Mutating an antibody Fv against a Halomonas opioid growth factor receptor-related protein

The target, an opioid growth factor receptor-related protein from Halomonas (possibly one domain of it): AFANDESLRMNHRHSLDVMLAFFGLMREEHHVQALPTLNMREHIWLKRGGHNHLRISRIIRSLHLCHQPALATAFQQAVIEIGTQQGVVSEQSVGYWRAVRLTAWHEARQ

The starting antibody Fv: VH: QVQLVESGGGVVQPGRSLRLSCAASGFTFSSYAMHWVRQAPGKGLEWVALIAHDGSFKYYADSVKGRFTISRDNSKNTVYLQVNTLRAEDTALYYCARDLESEGGIPYFNLDYWGQGTLVTVSS VL: QSVLTQPPSVSAAPGQMVTISCSGSSSLLFFLPVSWYQHLPGTAPKLLIYDNSERPSGIPDRFSGSKSGTSVTLGITGLQTGDEADYYCGTDGDDEDAMVFGGGTKLTVL

Folding the sequences together gives this model.
């Protein structure tokens, strides 16, 4: 249902863009990259841990659930790369983000 | 058959402490994140804390941060909540709940099985 | 309640249908997956819906979840007297809490 409603997908992408800005990130089509203003003081998800790291897992999952796997992959790759290169995110958090695999797992459970 | 059985509740005076326990059976306990959720009399559900499947991280609601400590012992299939410096507003039925199975044990906050709860009453 | 708003009560006759809304104060809440719980008097809460619209095994298909605009809804068709319960939505909290529930909706079947 969600896959066939372009209005809902556009609203979902807008919400992602708002959330990306809070993380100090931006999106251009299917690419996610750091804003020049990214810094650990304001963007605390760059720290070793925190509940934002579980929220990141749920963002990746939401993008898959809303049939936007290219954006899900782009966001996943960006938070792993940026979080480890410009932040100090834990290996446990990276492990969670990397392990989010919805489409094949979700289909097998149905 | 998944079962979660809470214990350790009771009537205590403000400022005292209790240790709540939740005994798990019927599933591979060490693969699941676990939660505590409470319900004060006449109120709705309030999330309290979570602990990762291996104990690697823990998170708390602001209302209990600094006073409550969640822990687990995977060899005993048990999750605990140490509730210190109890206040009247901590009076509630305390449930433990399991986070739904996921790859890697990722907590997605889907609480698929709950216990019957253990009552904590803080009374002067 | 603070973050998720639900109507305090709804009612309908046996055989009818109801919907219960859940809405939040920000686009972040609309973005993240939502779960629904049934709390029958004297029992443990029970997961009805997860990932916005998925039913756990054993939940009949007359229970459904959906997103519409900026809110999430639980639909219950073919109402039975045994459906009389409190219903809660749950999702990600703000930066201070990992999870939050709505204030709950009491369903009365008349």
């Amino acid at each position: 249902a969600f896959a066939n409603d372009e209005s809902l997908r556009m609203n979902h992408r807008h919400s992602l863009d708002v959330m990306l800005a809070f993380f100090g990130l931006m999106r251009e089509e299917h690419h996610v990259q750091a804003l020049p203003t990214l810094n650990m003081r304001e963007h605390i998800w760059l720290k070793r841990g925190g509940h934002n790291h579980l929220r990141i897992s749920r963002i990746i999952r939401s993008l898959h659930l809303c049939h936007q796997p290219a954006l899900a992959t782009a966001f996943q790759q960006a938070v792993i790369e940026i979080g480890t290169q410009q932040g100090v995110v834990s290996e446990q958090s990276v492990g969670y983000w990397r392990a989010v695999r919805l489409t094949a797992w979700h289909e097998a459970r149905q | 058959q998944v079962q979660l059985v809470e214990s350790g509740g009771g009537v205590v005076q403000p400022g005292r402490s209790l240790r709540l326990s939740c005994a798990a059976s019927g599933f591979t306990f060490s693969s699941y994140a676990m939660h505590w959720v409470r319900q004060a009399p006449g109120k709705g559900l309030e999330w309290v804390a979570l602990i990762a499947h291996d104990g690697s991280f823990k998170y708390y609601a602001d209302s209990v941060k600094g006073r409550f400590t969640i822990s687990r012992d995977n060899s005993k299939n048990t999750v605990y909540l140490q509730v210190n410096t109890l206040r009247a507003e901590d009076t509630a039925l305390y449930y433990c709940a399991r986070d739904l199975e996921s790859e890697g044990g990722i907590p997605y906050f889907n609480l698929d099985y709950w216990g019957q709860g253990t009552l904590v009453t803080v009374s002067s | 309640q603070s973050v998720l708003t639900q109507p305090p009560s709804v009612s309908a006759a046996p055989g009818q249908m109801v919907t219960i809304s859940c809405s939040g104060s920000s686009s972040l809440l609309f973005f993240l997956p939502v779960s629904w719980y049934q709390h029958l008097p004297g029992t443990a809460p029970k997961l009805l819906i997860y990932d916005n619209s998925e039913r756990p095994s054993g939940i009949p298909d007359r229970f459904s979840g959906s997103k519409s605009g900026t809110s999430v809804t639980l639909g219950i068709t073919g109402l039975q007297t045994g459906d009389e319960a409190d219903y809660y939505c749950g999702t990600d909290g703000d930066d201070e809490d990992a999870m939050v529930f709505g204030g709950g909706t009491k369903l009365t079947v008349l």

The site is mostly helical. Target L16, M19 and I59 form a hydrophobic patch beside the basic R55, R58 and R61, and the starting light chain meets both features. The heavy chain covers target L54, Y96 and the loop at G50. Numbering is sequential along each chain rather than by an antibody scheme.

Every structure and binding effect here is computed, not measured. Each candidate is compared with the baseline, the best design so far.

1. Mutation: light-chain D95E. Predicted effect on the binder's hold on the target: about neutral. Both residues make a backbone hydrogen bond with target H51, a contact that presumably cares little about side-chain length. The baseline keeps D95.

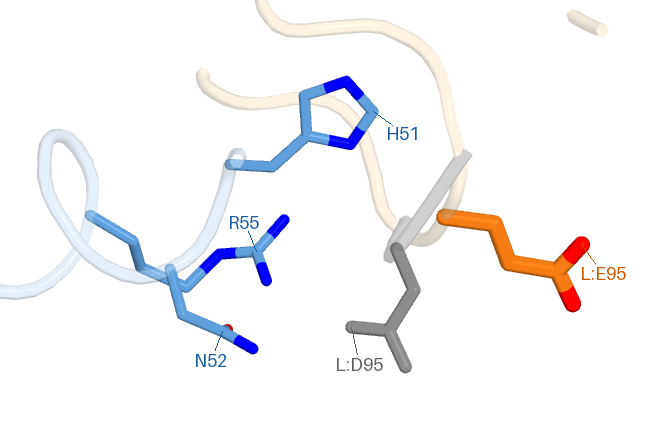
Light-chain D95E near target H51, N52 and R55, with the old side chain gray, the new one orange and target residues blue. The close-ups each come from a single predicted structure, whose polar contacts are dashed; only those that persist from model to model count as bonds in the text.

2. For this binder, light-chain F31D is predicted to hinder binding. The phenylalanine lies against target H12, S15, L16, M19, I59, S62 and L63. Aspartate still touches target H12, keeps a backbone hydrogen bond with S62 and adds a hydrogen bond to S15, but leaves the hydrophobic residues behind. A small, charged group probably cannot repay that lost packing, and F31 stays.

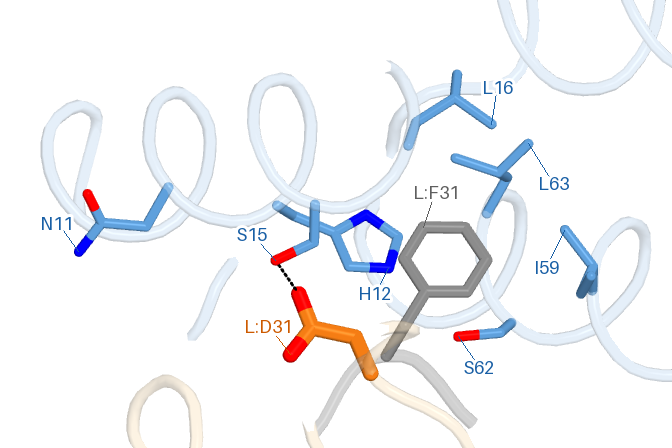
Light-chain F31D among target H12, S15, L16, I59 and S62.

3. One would expect the light-chain S27L candidate to bind about as tightly as the baseline. Serine only grazes target S15 and V18, whereas leucine rests against both. Elsewhere, heavy-chain P107 loses contact with target Y96. The added packing brings no clear net benefit, and the mutation is dropped.

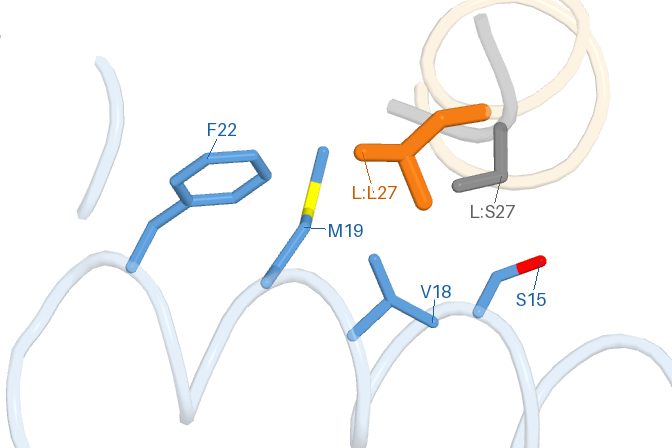
Light-chain S27L beside target S15, V18, M19 and F22.

4. Owing to heavy-chain F57Y + light-chain L32Q, the modelled complex weakens greatly. In the baseline, heavy-chain F57 contacts target L54, Q92 and Y96, while light-chain L32 contacts target R58 and I59. Both mutations add polarity to packed positions, which may be costly. However, the candidate cannot be placed reliably on the target, so its contacts offer no explanation. Neither mutation is kept.

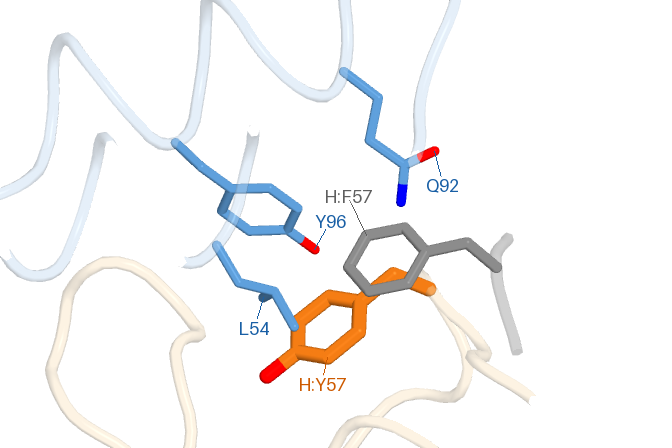
Heavy-chain F57Y with target L54, Q92 and Y96.

5. It would seem that light-chain D94S leaves predicted affinity lower. Aspartate makes a backbone hydrogen bond with target R55, while serine finds no lasting contact. The acidic side chain may help hold its loop near this basic surface, although packing also shifts elsewhere. The baseline keeps D94.

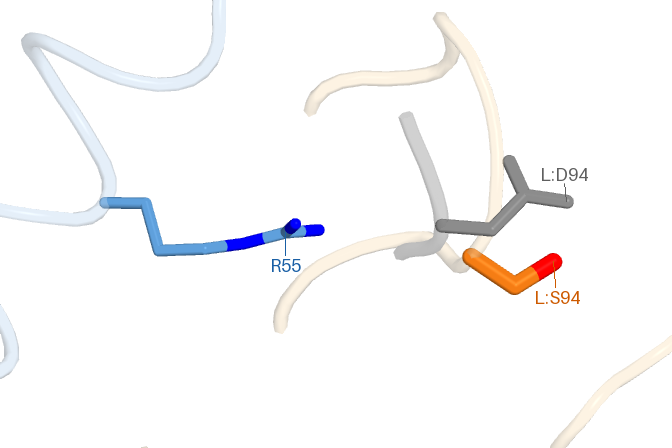
Light-chain D94S beside target R55.

6. Mutation: light-chain P33H. Computed effect on the binder's hold: neither clearly tighter nor looser. Histidine preserves the proline's contacts with target S62 and L65 and adds a hydrogen bond to S62. Polar groups must give up water to pair with each other, which may explain why the new bond yields so little. P33 stays.

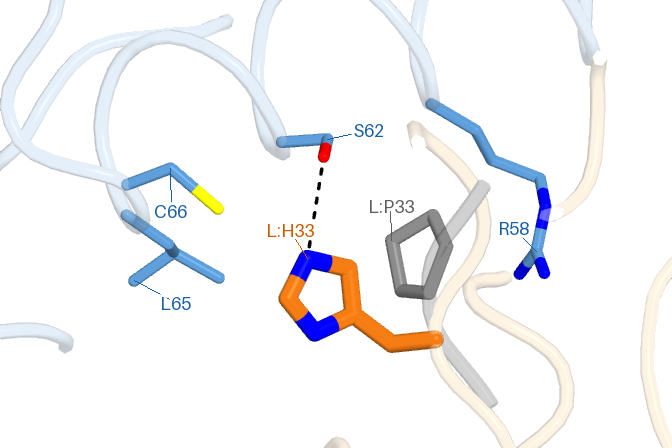
Light-chain P33H near target R58, S62, L65 and C66.

7. Heavy-chain E103Y + heavy-chain F109M + light-chain L28W hinders predicted binding. The tryptophan extends the leucine's contact with target M19 to F22, F23 and R55. Meanwhile, heavy-chain position 103 trades packing on target W105 for glancing contacts with A99 and L102, and the methionine retains target R58 but loses L54. Those losses may outweigh the tryptophan's reach, but the separate effects are unknown. All three mutations are discarded.

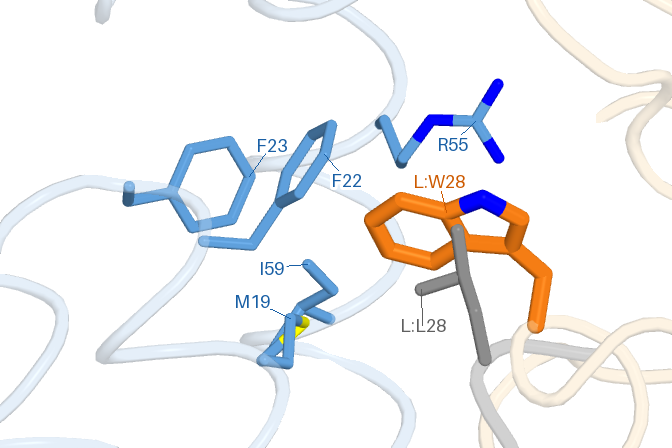
Light-chain L28W among target M19, F22, F23, R55 and I59.

8. One would expect heavy-chain Y59N + light-chain L32T + light-chain D92E to bind far more weakly than the baseline. Asparagine loses the tyrosine's hydrogen bond to the target G50 backbone and its packing on G50, H51 and L54. Threonine gives up target R58 and I59 and merely brushes S62. Glutamate preserves the salt bridges to target R55 and R58, so lost packing seems the likelier cause, though no mutation is isolated. The baseline stands.

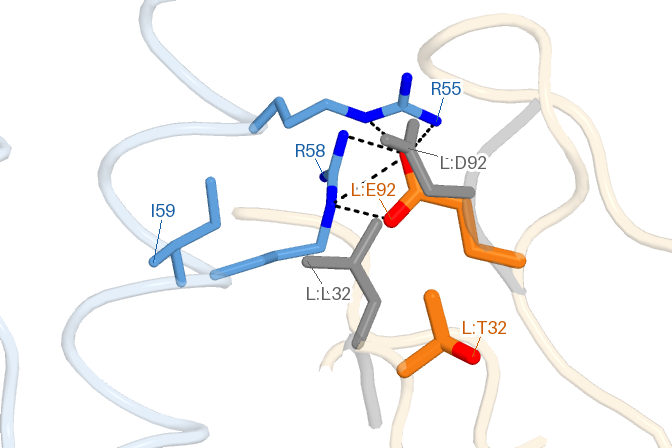
Light-chain D92E + L32T near target R55, R58 and I59.

9. Owing to light-chain F31L, the modelled complex strengthens. Leucine keeps the packing on target S15, L16, M19 and I59 and the backbone hydrogen bond with S62, while no longer packing on H12, S62 or L63. Nearby, light-chain S27 settles against target V18 and light-chain L32 against target R55. A smaller side chain that remains hydrophobic, as aspartate did not, may let the loop seat better. This candidate becomes the baseline.

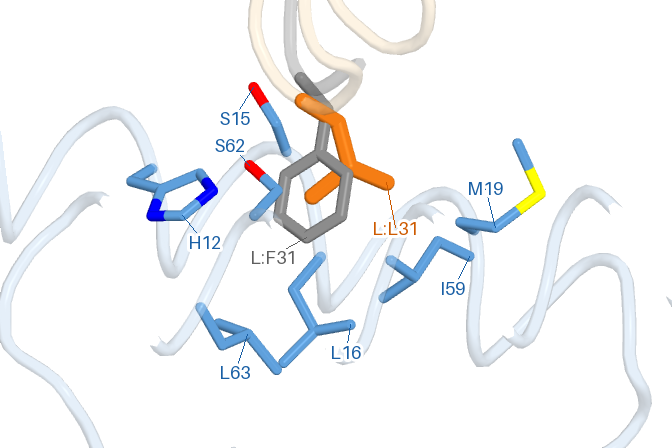
Light-chain F31L among target S15, L16, M19, I59 and S62.

10. It would seem that heavy-chain S56A leaves computed affinity about where it was. In the current baseline, serine hydrogen-bonds to target Q92, which alanine scarcely reaches. Either the bond is worth little or gains elsewhere offset it, such as a hydrogen bond from light-chain T91 to target R58. Serine is retained.

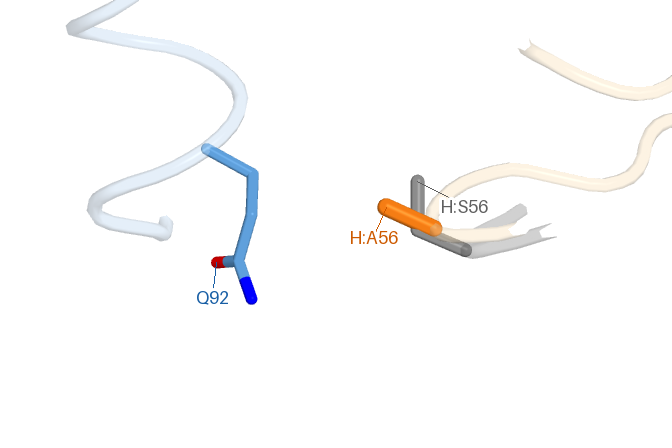
Heavy-chain S56A beside target Q92.

11. Mutations: heavy-chain S102N + light-chain S27H + light-chain L31N. Predicted effect on the binder's hold: much looser. Heavy-chain position 102 loses target W105, while the histidine touches target V18 as serine did. Light-chain N31 gains a hydrogen bond to the target S15 backbone but loses L16 and I59. The resemblance to candidate 2 suggests that polarity here is again costly, though the other mutations may contribute. None is kept.

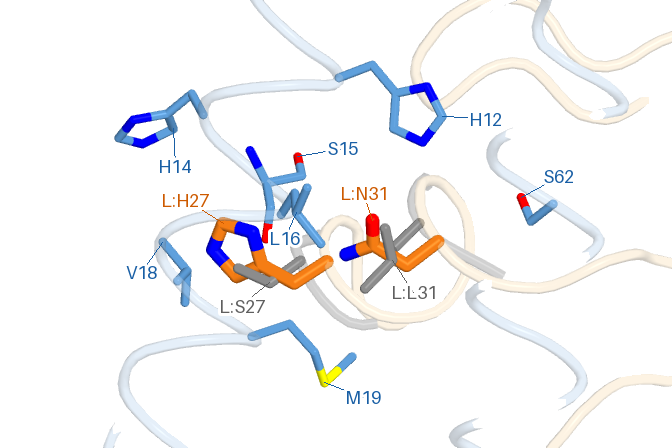
Light-chain L31N + S27H near target S15, L16, V18, M19 and S62.

12. For this binder, heavy-chain G104Y + light-chain L32I + light-chain P33E is predicted to help binding. Tyrosine rests on target A99, where glycine only skimmed target Y96. Isoleucine holds target R58 and I59 but releases R55, against which light-chain D92 now packs. Glutamate loses the proline's contact with target R58, keeps S62 and L65, and hydrogen-bonds to S62. Histidine made such a bond without benefit, so that bond alone is a doubtful explanation. Credit cannot be divided, and all three mutations enter the baseline.

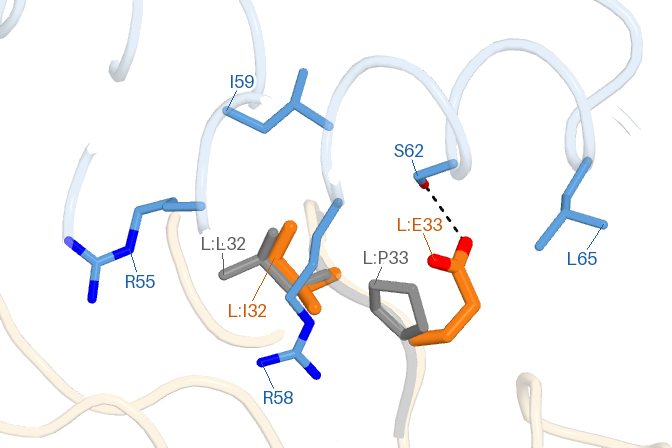
Light-chain L32I + P33E near target R55, R58, I59, S62 and L65.

13. One would expect the heavy-chain Y59V + Y104G candidate to bind more tightly than the baseline. Valine gives up target G50, hydrogen bond included, but retains H51 and L54, which asparagine lost in candidate 8. Restoring glycine removes that position's packing on target A99. Heavy-chain F57 shifts from target Q92 and Y96 to H53, and heavy-chain P107 regains target Y96. A compact hydrophobic residue may allow favorable repacking, but either mutation could be responsible. Both are carried forward.

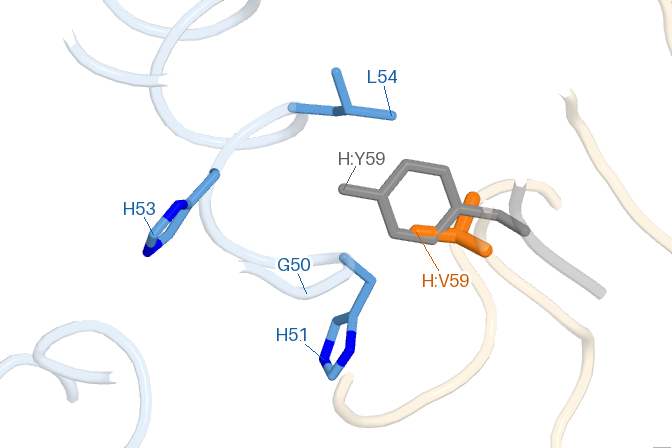
Heavy-chain Y59V beside target G50, H51, H53 and L54.

14. With heavy-chain L50F + light-chain E96L, the predicted complex weakens sharply. Phenylalanine presses on target L54, which leucine hardly touched, and light-chain position 96 exchanges a faint contact with target H51 for faint ones with N52 and R55. Heavy-chain V59 loses target H51 and L54, and heavy-chain F57 loses target H53. The ring may crowd its neighbors, or removing an acid near a basic surface may hurt. The baseline is unchanged.

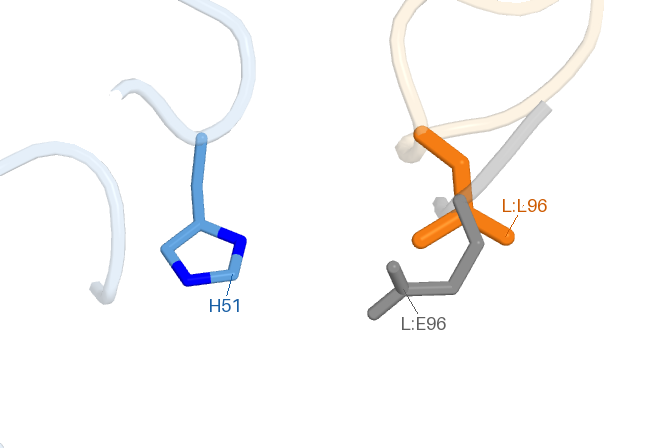
Light-chain E96L beside target H51.

The best design overall is candidate 13, which carries heavy-chain Y59V and light-chain F31L + L32I + P33E. It is predicted to bind far better than the start, and its interface is modelled with confidence.

Its sequence: VH: QVQLVESGGGVVQPGRSLRLSCAASGFTFSSYAMHWVRQAPGKGLEWVALIAHDGSFKVYADSVKGRFTISRDNSKNTVYLQVNTLRAEDTALYYCARDLESEGGIPYFNLDYWGQGTLVTVSS VL: QSVLTQPPSVSAAPGQMVTISCSGSSSLLFLIEVSWYQHLPGTAPKLLIYDNSERPSGIPDRFSGSKSGTSVTLGITGLQTGDEADYYCGTDGDDEDAMVFGGGTKLTVL

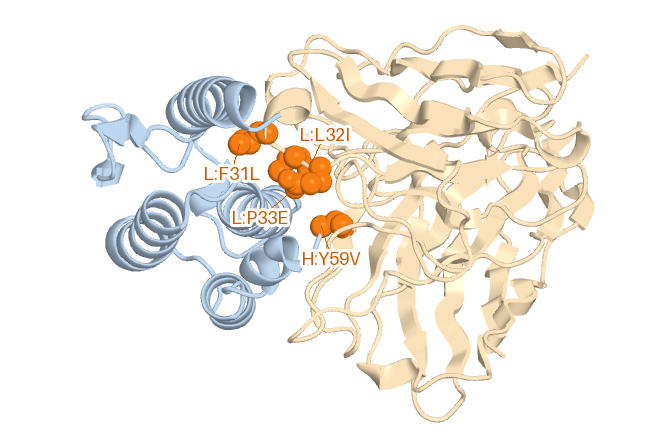
The whole final complex, with the target pale blue, the binder pale orange and side chains that differ from the start as orange spheres.

Against this target, the predictions favor hydrophobic packing with acidic residues alongside. The clearest preference is at light-chain position 31, facing target L16, M19 and I59, where leucine outperforms phenylalanine and aspartate does worse. Light-chain I32 and E33 and heavy-chain V59 are supported only in combinations. Light-chain D92 and D51 pair with the target's R55, R58 and R61, and light-chain D94 is preferred to serine. Heavy-chain F57, I106, P107, Y108 and F109 supply broad nonpolar cover around target L54, R58 and Y96, though none is tested alone.

The predictions argue against polar side chains at light-chain position 31. With less certainty, they also disfavor polarity at light-chain 32 and heavy-chain 59, and extra bulk at heavy-chain 50 together with loss of the acid at light-chain 96. Overall, they favor a snug hydrophobic fit over an extra hydrogen bond gained at its expense.